Engineer: The target is the 50S ribosomal protein L3 glutamine methyltransferase from Mycobacteriales.

Target sequence: MTTAEFDSVRSLARVHADPGVYEPQEDSLLLCDVAADSGLVPGARVLDMCTGSGAVAITAALLGAREVVAFDISPRAVACAQRNARSVGVDVDVRLGSFSEAAELEPFDILLCNPPYVPSETAPTGMGLHRAWDAGEDGRVVLDPLCTRGAELLAPGGVLLVVHSEFSGPQRTREMLNTHGFGASEAGCRTIDFGPVMTARAEWLEAKGVLESGRRTEELVVLRGDKR

Starting minibinder: SKDESATLEELKNLVLQMLNVLVRDFENPDGIMGMVVGQMDSFVPDEKYDAVFEYVFENYREYLRKKGYSEERIEEIYRRFKR

Analyst: All structures and effects on binding here are computed predictions, not measurements.

Engineer: What's the likely effect of D3L+F26Y on the binder?

Analyst: Likely no real change in binding. In a binder loop, Y26 keeps the packing against target F99, V141, V142 and P145 and adds a hydrogen bond to S98. Binder L3, however, gives up the salt bridge to target R76. The effects may cancel, and the starting design remains the parent.

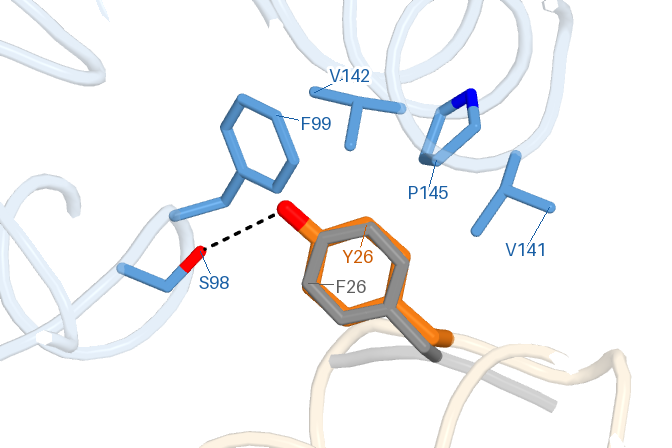
F26Y is shown with the old side chain gray, the new one orange, and target S98, F99, V141, V142 and P145 blue. Throughout, dashed lines are the polar contacts of just the one model drawn; the text follows the consensus of the predictions, so the two can differ.

Engineer: Would F43W be a gain or a loss for binding?

Analyst: A predicted gain. Both rings, on binder helix 2, rest against target R76. The larger indole may offer arginine more surface, though the contacts alone don't establish that. Elsewhere, binder Y49 gains a hydrogen bond to target R131. This mutant becomes the parent.

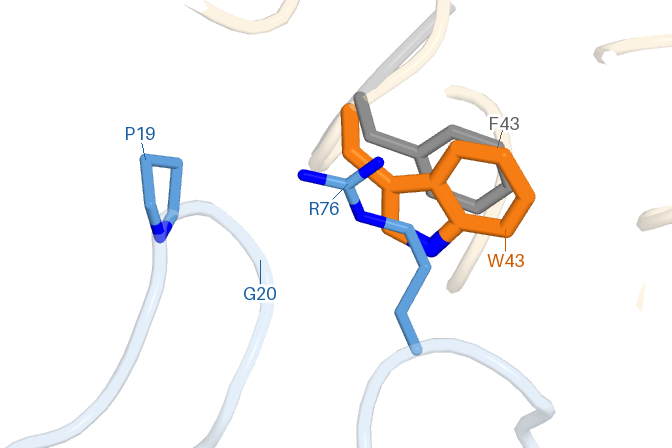
F43W is shown with target P19, G20 and R76.

Engineer: In the model, does L14I+F26N tighten or loosen the complex?

Analyst: It loosens it. On binder helix 1, I14 still touches target P75 and also reaches R76, but binder N26 loses the ring's contact with target V141. A small polar amide probably suits that hydrophobic patch poorly, although neither substitution is isolated.

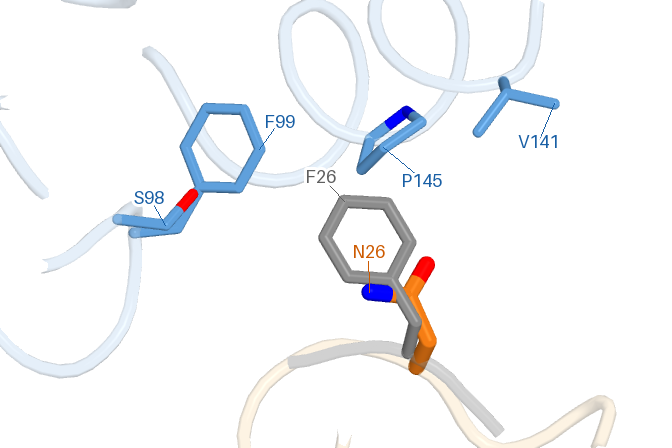
F26N is shown with target S98, F99, V141 and P145.

Engineer: Does Q39Y+W43F hold the target more firmly than the parent does?

Analyst: No, less firmly, by prediction. On binder helix 2, Y39 keeps the hydrogen bond to target S74 and adds packing against S74 and R76. Binder F43 still meets target R76. Undoing the favorable tryptophan could explain the loss, leaving the tyrosine's own effect unclear.

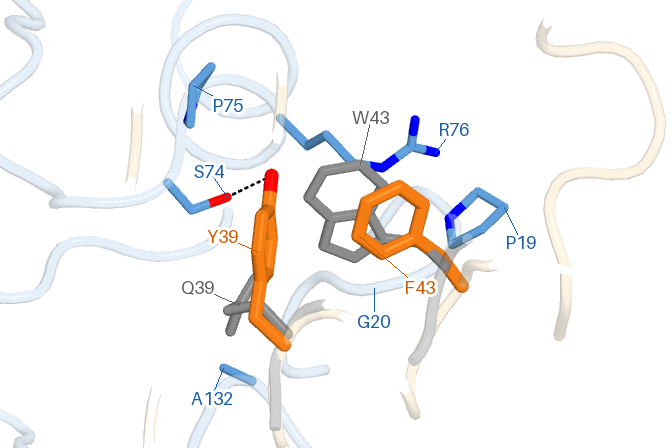
Q39Y+W43F is shown with target G20, S74, P75 and R76.

Engineer: Does V21A make this a weaker binder?

Analyst: Yes, it is predicted to be weaker. V21, on binder helix 1, nestles against target I73, L96, G97 and S98, whereas alanine only grazes the surface. Removing two methyl groups probably leaves this spot underfilled.

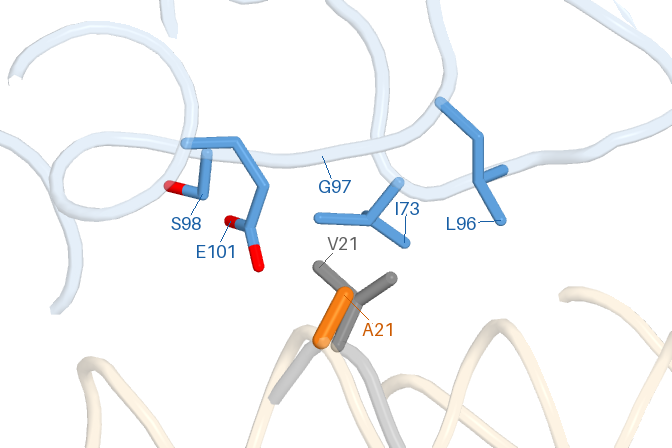
V21A is shown with target I73, L96, G97 and S98.

Engineer: What should I expect from V15L+W43F?

Analyst: Likely a loss in binding. Binder position 15 makes no lasting target contact as either residue, while binder F43 lies against target G20 and R76. Losing the indole is again a plausible cause, though L15 could have an effect within the binder.

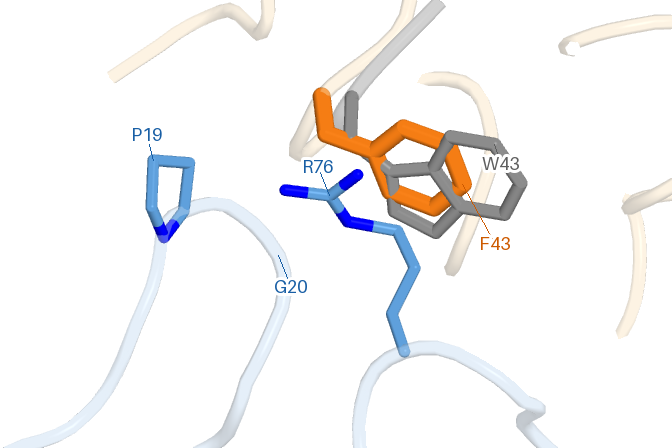
W43F is shown with target P19, G20 and R76.

Engineer: Is L22E a gain or a loss?

Analyst: A computed loss. Both side chains reach target I73 from helix 1, but glutamate brings a charge to a hydrophobic contact, where shedding water is probably costly. The hydrogen bonds from binder D25 to target S98 and from binder Y49 to target R131 also disappear.

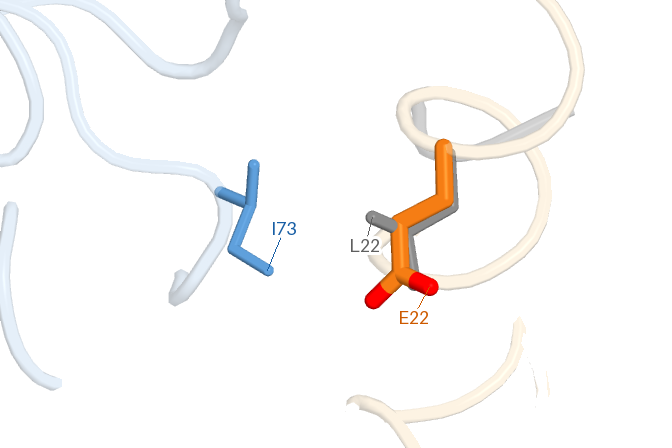
L22E is shown with target I73.

Engineer: Does V21N tighten or loosen the modelled complex?

Analyst: It loosens it. Asparagine abandons the valine's packing and only brushes target E101. The binder shifts, pulling its L14 off target P75 and its Q17 off target L96. Together with V21A, this suggests the position needs both bulk and nonpolar character.

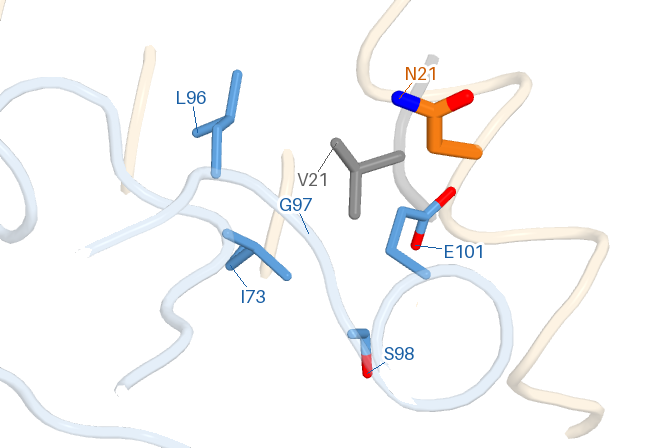
V21N is shown with target I73, L96, G97 and E101.

Engineer: Does G34D leave the target more firmly bound?

Analyst: No, about as firmly in the model. G34, on binder helix 2, hardly reaches target W133, while aspartate forms a hydrogen bond to target H130. Meanwhile binder D41 loses a salt bridge to target R131, perhaps offsetting that bond. The parent still carries only F43W.

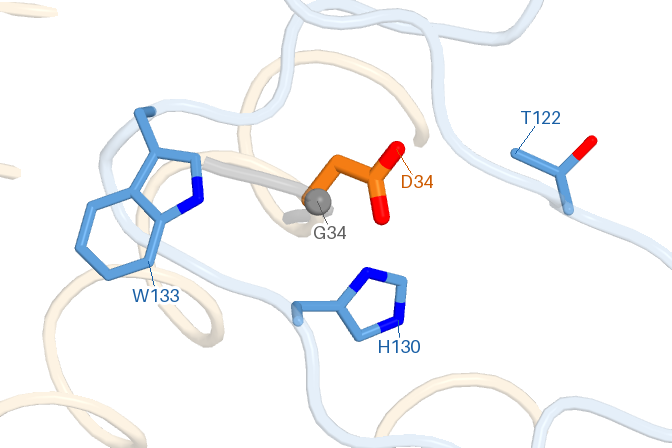
G34D is shown with target T122, H130 and W133.

Engineer: Does R24V+F26P weaken binding?

Analyst: Yes, predicted binding is far weaker. In the parent, binder R24 forms salt bridges with target E101 and E104, and binder F26 touches target V141. The mutant cannot be placed reliably, so its contacts are unknown. Losing the charge, losing the ring and constraining the loop with proline could each contribute.

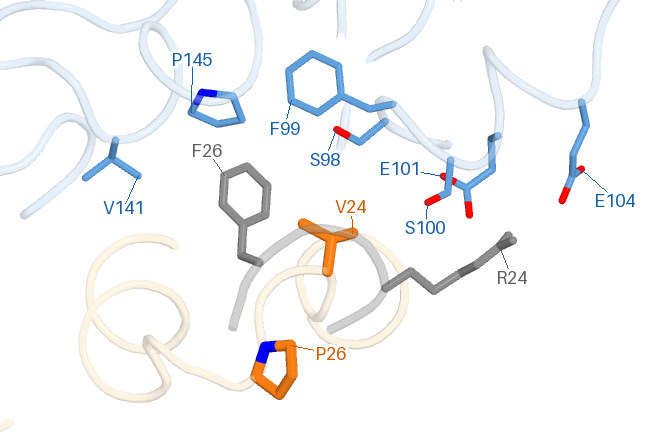
R24V+F26P is laid onto the parent's pose beside target F99, E101, E104 and V141.

Engineer: What's the likely effect of M18Y?

Analyst: Likely a large loss. M18, on binder helix 1, fits against target S74 and P75. Tyrosine instead hydrogen-bonds to the backbone of target I73, and the binder shifts: its L14 leaves target P75, and its Q17 and V21 leave target L96. The rigid ring probably cannot fit where flexible methionine does.

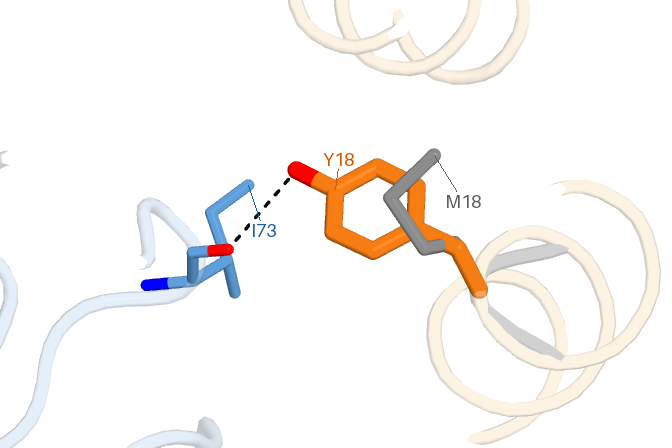
M18Y is shown beside target I73, with the parent laid onto the new pose.

Engineer: Would D25S be a gain or a loss?

Analyst: A predicted gain. Serine, on binder helix 1, keeps the hydrogen bonds to the backbone of target F99 and S100. It gives up aspartate's salt bridge to target R149, but also removes a negative charge close to target E101. Relieving that repulsion with a small side chain may outweigh the lost contacts. D25S joins F43W in the parent.

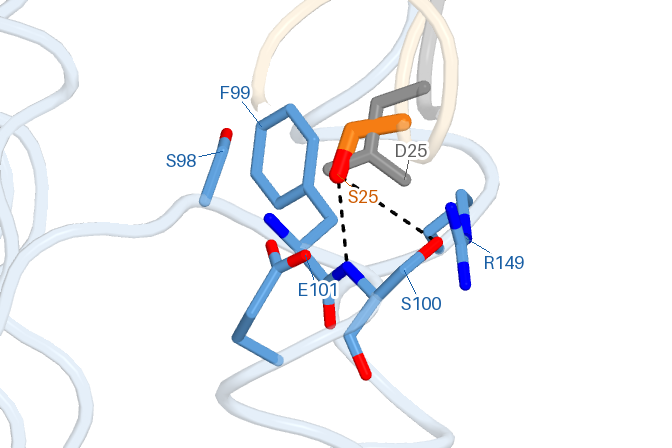
D25S is shown with target F99, S100, E101 and R149.

Engineer: Does L14E+F26Y tighten or loosen the complex?

Analyst: It tightens the modelled complex. Binder E14 retains leucine's packing against target P75 and adds a salt bridge to R76. Binder Y26 stays against target F99 and P145 and adds a hydrogen bond to S98. Each adds a polar interaction, and neither can be credited alone. Both are carried forward.

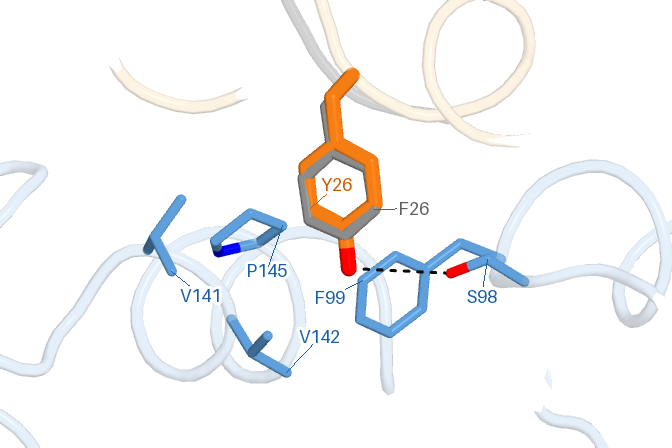
F26Y is shown with target S98, F99, V142 and P145.

Engineer: Is the target held more firmly with G31M?

Analyst: No, the predicted hold is about the same. On binder helix 2, methionine settles against target V141, which glycine only skims. The added contact apparently contributes little, and the parent keeps glycine.

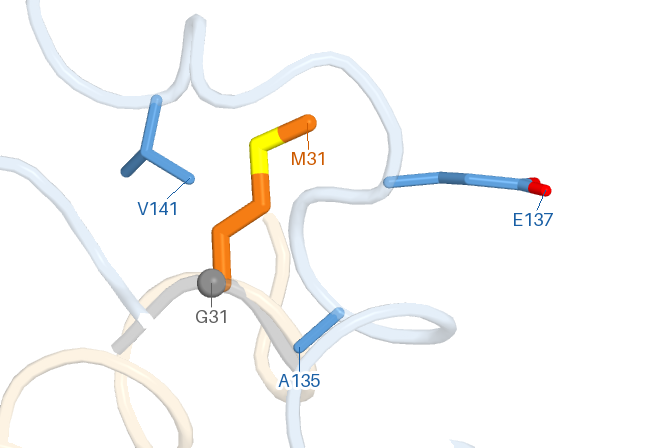
G31M is shown with target A135, E137 and V141.

Engineer: Does R80K make the binder weaker?

Analyst: No, computed binding is essentially unchanged. R80, on binder helix 4, lies against target W133 and forms a salt bridge with E137, while lysine touches target D134 instead. That bridge seems dispensable, though the parent keeps arginine.

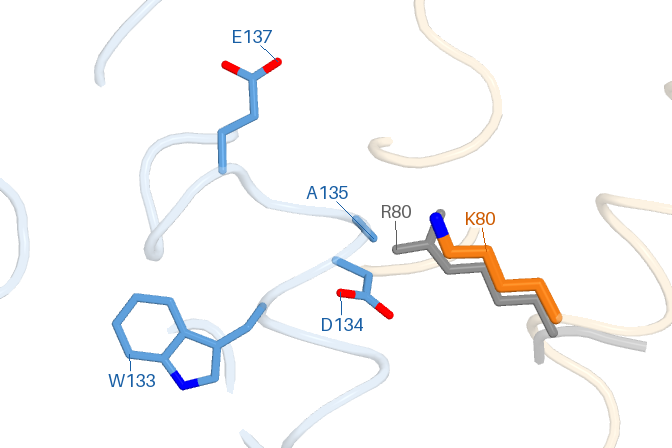
R80K is shown with target W133, D134 and E137.

Engineer: What is E14F+R24E likely to do?

Analyst: Likely cause a large loss in binding. Binder F14 still meets target P75 but cannot form the salt bridge to R76. Binder E24 keeps its backbone hydrogen bond to target S100 but loses the salt bridge to E101. Removing both charge pairs probably explains the drop, with their shares unresolved.

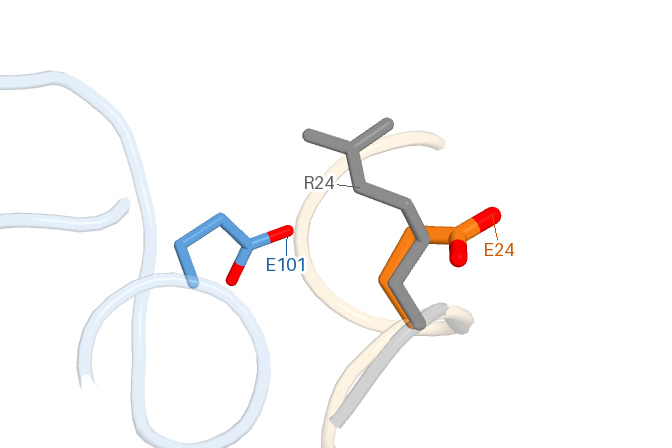
R24E is shown with target E101.

Engineer: Is S25K a gain or a loss?

Analyst: A large predicted loss. Binder S25 hydrogen-bonds to target S100 and the backbone of F99 and S100, whereas the lysine mutant has no dependable placement. A long side chain probably cannot fit so close to the backbone, and target R149 may repel its charge.

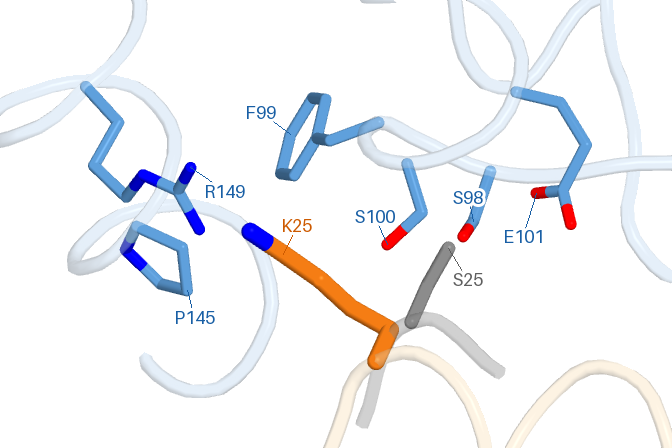
S25K is shown with target F99, S100, E101 and R149.

Engineer: Which design is best overall?

Analyst: The one carrying L14E+D25S+F26Y+F43W. It is predicted to bind far better than the start, with a confidently modelled interface.

Final sequence: SKDESATLEELKNEVLQMLNVLVRSYENPDGIMGMVVGQMDSWVPDEKYDAVFEYVFENYREYLRKKGYSEERIEEIYRRFKR

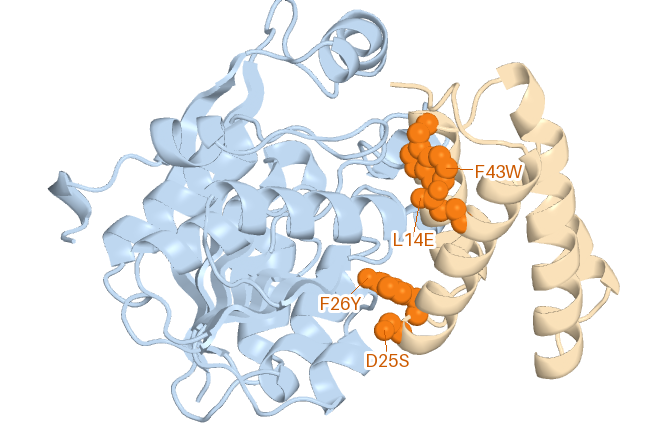
The final complex shows the target in pale blue and the binder in pale orange, with substituted side chains as orange spheres.

Engineer: What does this target want from a binder?

Analyst: The predictions favor a nonpolar center on binder helix 1, where flexible M18, compact V21 and L22 cover the target surface around I73, P75 and L96. Complementary charges flank it, with binder E14 facing target R76 and binder R24 facing target E101, though the evidence for these comes from paired substitutions. Binder position 25 does best with a small, neutral hydrogen-bonding residue against the backbone of target F99 and S100. An aromatic ring at binder position 26 appears to suit target F99 and P145, and tryptophan at 43 is preferred beside target R76.

The predictions disfavor a bulky ring at binder position 18, a smaller or polar residue at 21, a negative charge at 22 and lysine at 25. Extra contacts from binder positions 31 and 34 bring no clear predicted benefit.